# A minibinder against a mycobacterial monooxygenase

The target is a monooxygenase from the Mycobacteriaceae, or possibly one domain of it.

Target sequence: MSEPIVFINVFELAADKVDAFLAGWRKRAEFMAAQPGFVSFRIHRAVVPGARFQLVNVATWESIEALTTATGDDRFQAMIRDAAAEFDAIAYPAVYEVALEV

Its site combines strands bearing F7, N9 and I90 through A94 with helices bearing R28, T71, F76 and I80, and a loop bearing D88. A 92-residue minibinder meets this surface with two helices and adjoining loops.

Starting design: MPKFRARMRLRLLSERRRDHAERMLRDAEEAYAREGISLRYSISEEGGRPVVEVELDFRGSDENFVLVGLLNFLLVEALGSDADFSLTIEEV

This is the structural model for those sequences.
Amino acid sequence: MSEPIVFINVFELAADKVDAFLAGWRKRAEFMAAQPGFVSFRIHRAVVPGARFQLVNVATWESIEALTTATGDDRFQAMIRDAAAEFDAIAYPAVYEVALEV
Amino acid sequence: MPKFRARMRLRLLSERRRDHAERMLRDAEEAYAREGISLRYSISEEGGRPVVEVELDFRGSDENFVLVGLLNFLLVEALGSDADFSLTIEEV
């Protein structure tokens, strides 16, 4: 039985690039939301001026297999490539399961 | 169980990502070895940009294919590429 997983991606980018990055993110979000096993995502903007990590994306998928199937699509990989080149963002992605919930 | 080889290639956007790439791959090499997956990598230069090449040898279980796909996803997501990213998997 596959376990739900949480994908977290932390973005290091210049603060003056955040609005443009978010505007471009919508197309990626629409693609991912249509994929089997997608549950939800939320992208978070830093509230502290000068934060090194300006954005954090938190996404939930039904399983790690659903995530890897969706992200293996050539269309998705092209979207990541275009966004990274355009904004010079450095991403720190990782996959998690819930370890503690209150 | 059949043996497989996966190869990944990414051309990085700039030298600033070289250290990030090296840390990710070093960590992955250690983690994947614990799963019985041999990972080798190199970071070279082409046209002034770092090029990451990754090779994995593994037995063809469902779990191992998921792990290889996960590494591919994490590398693409983390390192960004403006060149053709390639992933090939072949039985050896």

All structures and binding effects described here are computed predictions, not measurements. Each step alters the working design, the best so far, and is compared with it. Substitutions are carried forward only when they improve on it.

## Step 1: A83→N

With A83→N in a binder loop, predicted affinity falls sharply. The alanine only grazes target R81, and the variant has no reliable pose. So slight a contact does not explain the loss.

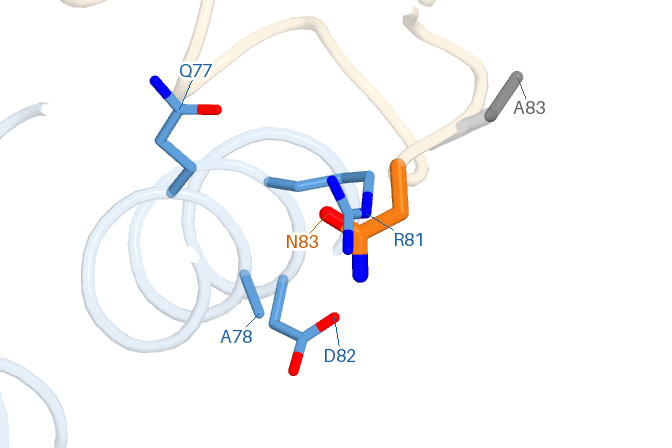
A83→N overlaid on the earlier pose near target Q77, R81 and D82, with the old side chain gray, the new one orange and target residues blue. Each close-up shows one of several predicted models, with close polar atoms joined by dashes; a bond that most other predictions lack is treated as absent in the text.

## Step 2: A31→G

A31→G, in the binder's first helix, is computed to be favorable and enters the working design. Neither residue keeps steady contact with the target. Removing the methyl group may let the helix settle differently, but the contacts offer no explanation.

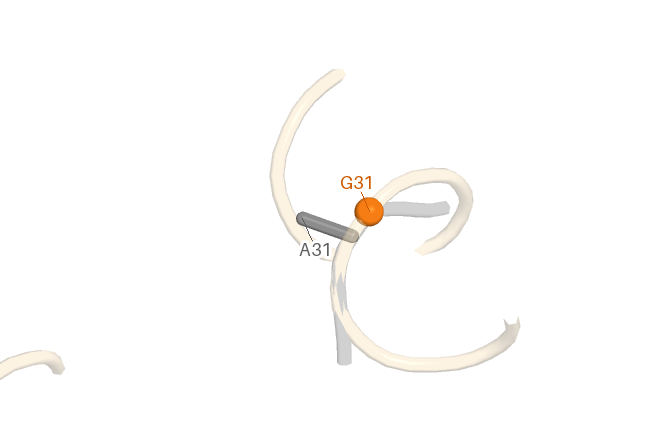
A31→G, with no target residue close enough to be drawn.

## Step 3: F73→I

F73→I, in the binder's second helix, is computed to be strongly unfavorable. The phenylalanine lies against target F7, T71 and F76, whereas the isoleucine variant cannot be placed with confidence. A short, branched side chain probably cannot replace a flat ring among these aromatic neighbors.

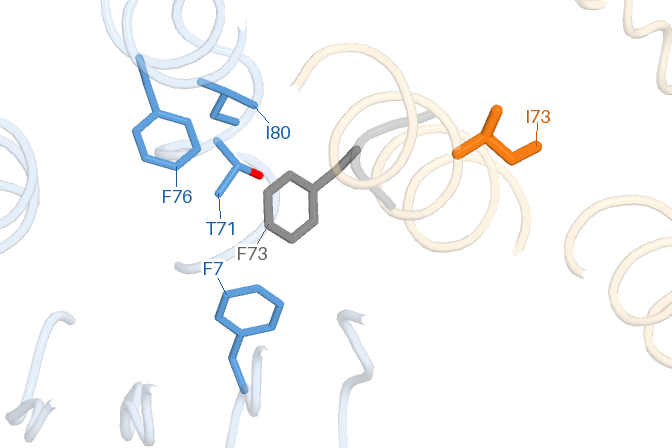
F73→I overlaid on the earlier pose, among target F7, T71, F76 and I80.

## Step 4: A78→V

Predicted affinity falls steeply with A78→V. This second-helix alanine rests on target P93, and with valine no dependable pose emerges. The likely reason is that the helix approaches the target strand too closely to admit a branched side chain.

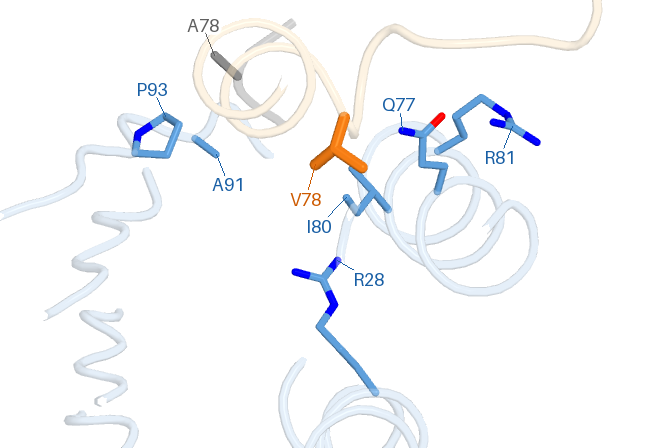
A78→V overlaid on the earlier pose, near target A91 and P93.

## Step 5: R17→T

R17→T, in the first helix, is computed to be unfavorable. Arginine forms a salt bridge with target D88 and a hydrogen bond to the backbone of target A89. Threonine, short and uncharged, holds no steady contact. Binder L13 also leaves target A84 and A85, and binder L70 trades target T68 for V95, suggesting that the binder shifts without this anchor.

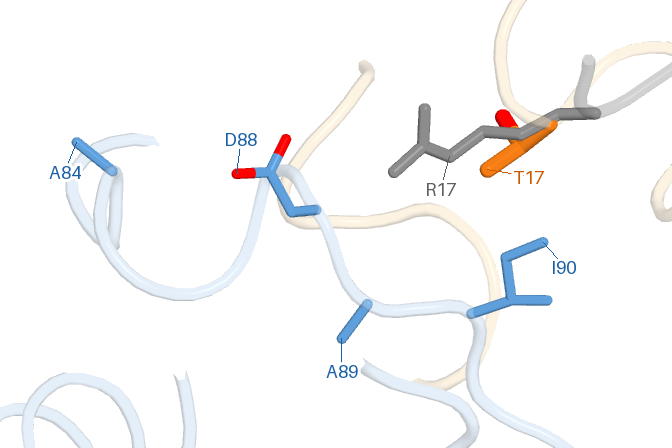
R17→T beside target D88, A89 and I90.

## Step 6: V66→K and F73→Y

When V66→K and F73→Y are made together in the second helix, predicted affinity falls. Valine packs against target I64, which lysine scarcely reaches. Tyrosine keeps the ring's contacts with target F7, T71 and F76 and adds L67. Lost nonpolar packing or a poorly accommodated hydroxyl could be responsible, and the pair cannot distinguish them.

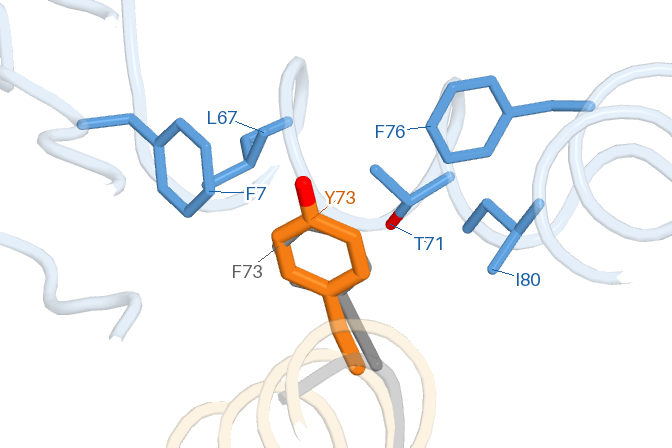
F73→Y among target F7, L67, T71 and F76.

## Step 7: L13→I

L13→I leaves predicted affinity essentially unchanged, so leucine stays. From a binder loop, leucine covers target A84 and A85, while isoleucine only brushes A84 and D88. Binder F73 gains contact with target I80, which may offset the looser fit.

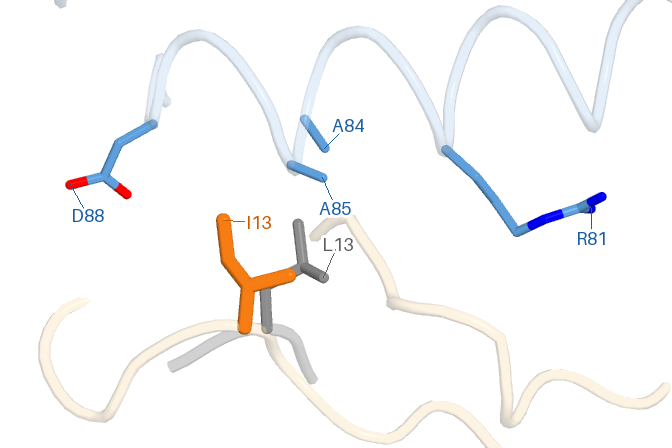
L13→I near target A84, A85 and D88.

## Step 8: F73→M and E77→I

The second-helix pair F73→M and E77→I is computed to be highly unfavorable. It removes both the ring lying against target F7 and F76 and the carboxylate that bridges to target R28 and hydrogen-bonds to N9. No credible pose remains. Two nonpolar chains replace neither feature, although their shares of the loss are unknown.

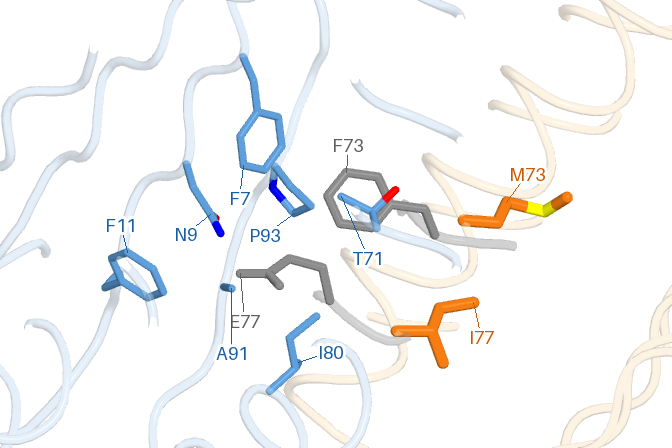
F73→M and E77→I overlaid on the earlier pose, near target F7, N9, T71 and P93.

## Step 9: R17→E and H20→R

With R17→E and H20→R in the first helix, predicted affinity falls a long way, and the pose becomes uncertain. Glutamate would put a negative charge where arginine pairs with target D88. Histidine lies on target I90 and Y92 and hydrogen-bonds to the A91 backbone, a fit that the longer arginine may not reproduce. Either change could contribute.

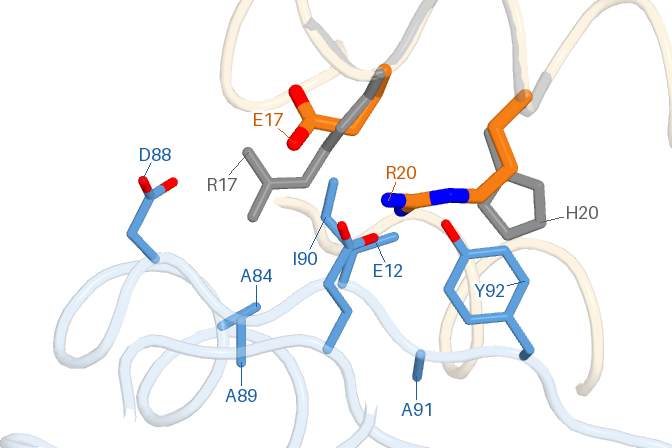
R17→E and H20→R overlaid on the earlier pose, near target D88, I90, A91 and Y92.

## Step 10: L74→W

L74→W, in the second helix, is computed to be very unfavorable. Tryptophan keeps leucine's contact with target P93 and extends to V95. Binder E77 and A78 gain contacts with target A91, but binder L70 loses target T68. The bulky ring may reseat the helix at a cost that the added contacts do not repay.

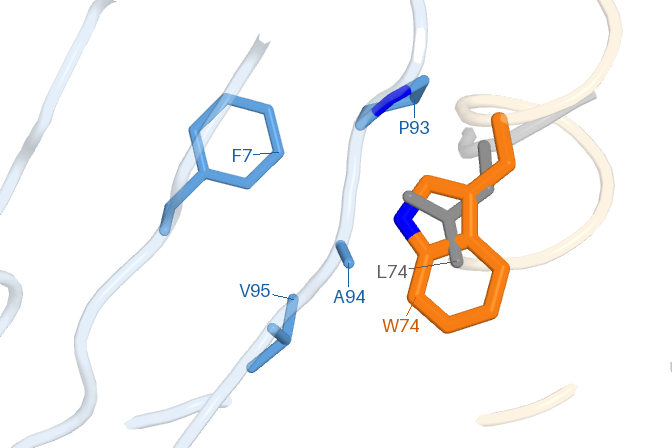
L74→W beside target P93 and V95.

## Step 11: G69→R and A83→N

Predicted affinity rises with G69→R and A83→N, and both join the working design. Position 69, in the second helix, has no steady target contact before or after, and loop position 83 still only skims target R81. Arginine may stabilize the helix better than glycine, but the contacts do not account for the gain. A83→N alone was strongly unfavorable in the starting design, so its effect appears to depend on context, which here also includes G31.

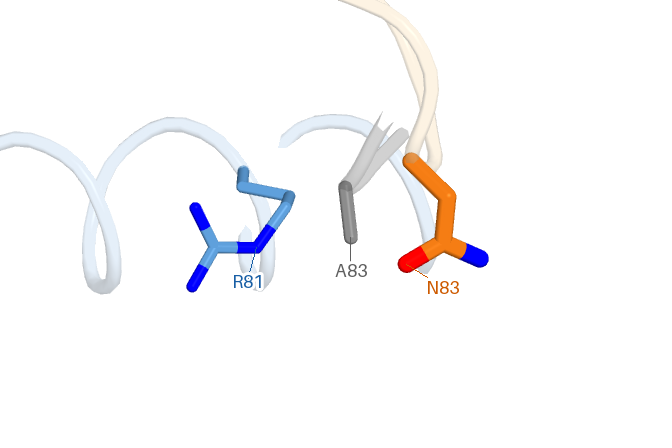
A83→N beside target R81.

## Step 12: L13→V and E77→K

Together, L13→V and E77→K are computed to be unfavorable. In the loop, valine touches target A84, as leucine does, and also A85. In the second helix, lysine gives up the hydrogen bond to target N9 and replaces the salt bridge to R28 with a nearby like charge. Binder R17 also loses target I90. Repulsion is a plausible cause, though neither substitution is isolated.

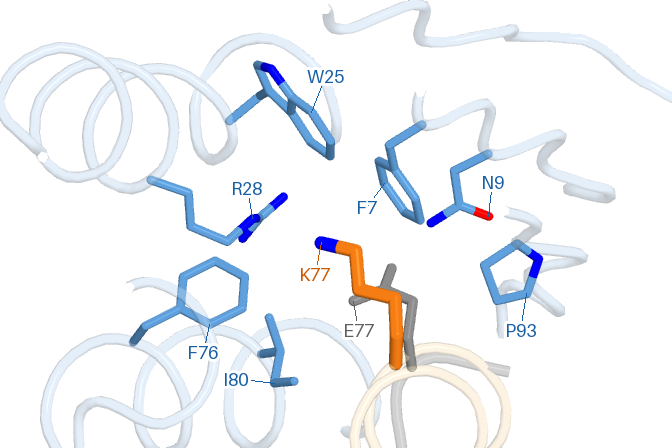
E77→K near target N9, R28, I80 and P93.

## Step 13: S81→V

With S81→V in a binder loop, predicted affinity rises, and the working design takes the valine. Serine makes only glancing contact with target R81 and A84, whereas valine packs against R81, probably along the nonpolar stem of its side chain. Binder R69 now meets target T68, and binder A78 forms a backbone hydrogen bond with target A91, suggesting better seating of the whole helix.

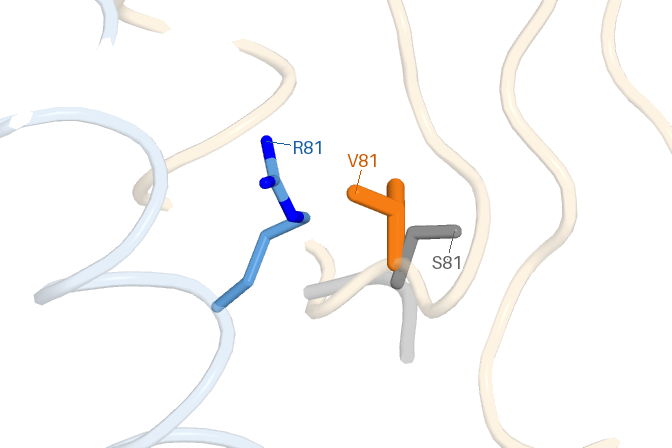
Binder S81→V beside target R81.

## Step 14: L74→I and E77→L

Combining L74→I and E77→L in the second helix is computed to be strongly unfavorable. Isoleucine still touches target P93. The new leucine packs against target F7, I80 and P93, but cannot make glutamate's bonds to N9 and R28. Binder A78 loses its backbone bond too, while binder N83 gains a hydrogen bond to target R81. Nonpolar packing seems a poor exchange for the polar network.

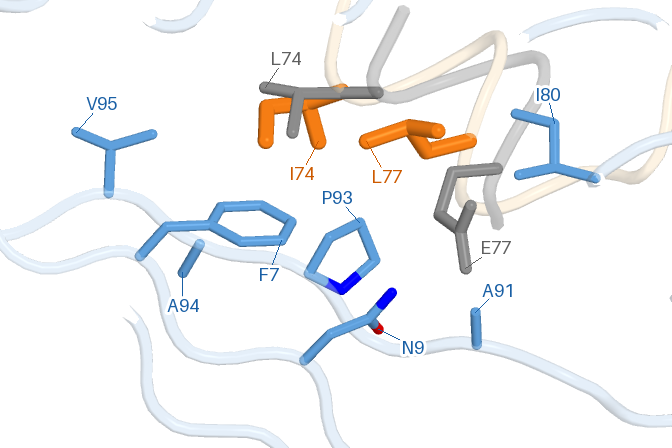
L74→I and E77→L near target F7, N9, I80 and P93.

## Step 15: R69→L and E77→W

Under R69→L and E77→W, both in the second helix, predicted affinity falls. Leucine preserves arginine's contact with target T68. Tryptophan reaches target F11 and keeps I80 and P93, but the bonds to N9 and R28 disappear. Its broad surface may partly compensate for them, though the two substitutions cannot be weighed separately.

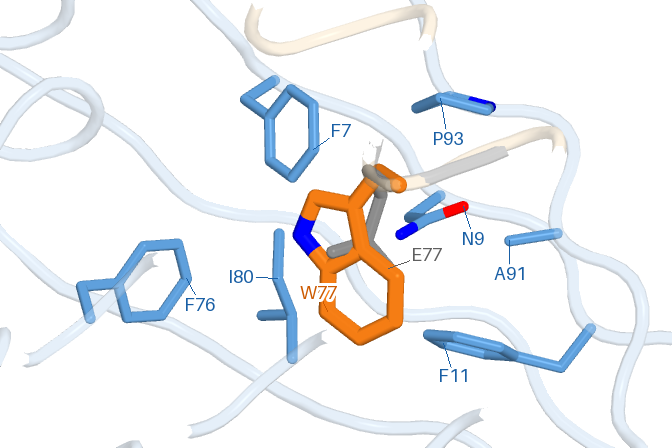
E77→W among target N9, F11, I80 and P93.

## Step 16: F73→L

F73→L causes predicted affinity to fall sharply. Phenylalanine spans target F7, T71, F76 and I80, and leucine retains only T71 while adding L67. Binder A78 also loses its backbone bond to target A91. As with isoleucine, hydrophobicity alone seems insufficient without the ring's reach and shape.

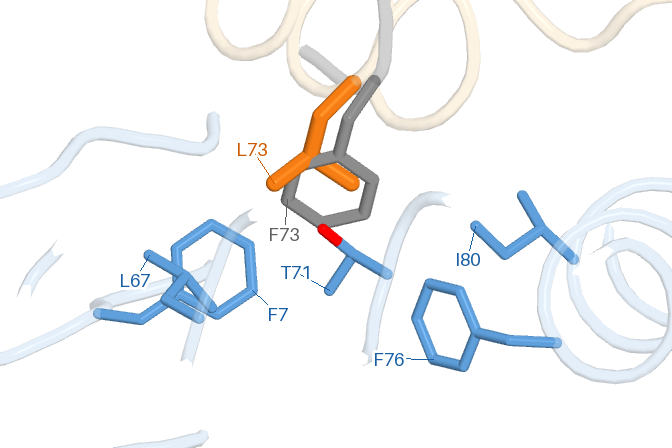
F73→L among target F7, L67, T71, F76 and I80.

## Step 17: L74→I

On its own, L74→I is computed to be unfavorable. Both isomers touch target P93, but binder V81 loses its packing against target R81. Branching next to the backbone may nudge the helix, so this position seems sensitive to shape as well as size. The loss is smaller than in step 14, which implies that E77→L added to it there.

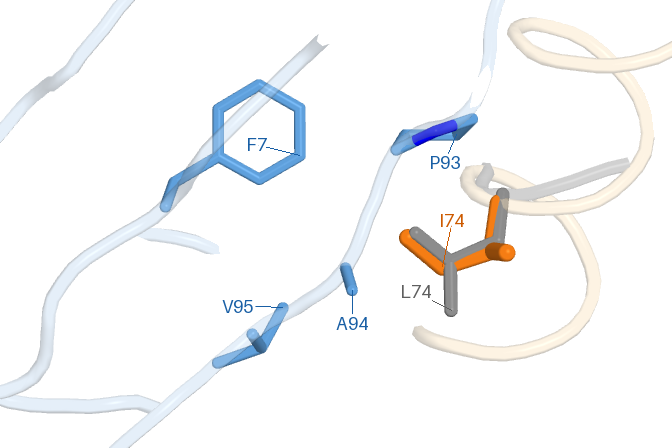
L74→I beside target P93, A94 and V95.

## The resulting design

The best design is that of step 13, carrying A31→G, G69→R, S81→V and A83→N. Its predicted affinity is far above the starting design's, and its interface is modelled with confidence.

Final sequence: MPKFRARMRLRLLSERRRDHAERMLRDAEEGYAREGISLRYSISEEGGRPVVEVELDFRGSDENFVLVRLLNFLLVEALGVDNDFSLTIEEV

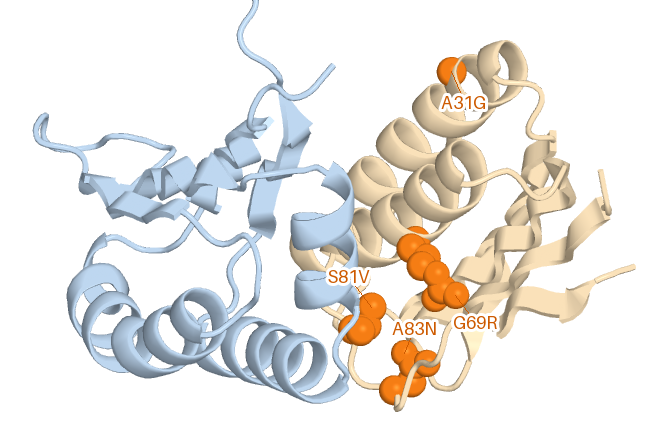
The final complex, with the target pale blue, the binder pale orange and side chains that differ from the start as orange spheres.

## What this target wants from a binder

The predictions favor a second helix that lays an aromatic ring, F73, against target F7, T71, F76 and I80, with a carboxylate, E77, paired to target R28 and N9. Beside target P93 they favor leucine at binder position 74 and a small alanine at 78, whose backbone bonds to target A91.

On the first helix they favor a long, positive side chain at 17, which in the final model shares target D88 with binder R16. Binder H20 covers target I90 and Y92, though it is never varied alone. At the margins, valine at binder position 81 suits target R81, and position 13 tolerates leucine or isoleucine. G31 and the R69/N83 pair help for reasons the contacts leave open.

The predictions argue against aliphatic replacements at 73, tryptophan or isoleucine at 74, valine at 78 and a short, neutral residue at 17. Every variant lacking the carboxylate at 77 also fares worse, although each carries a second substitution.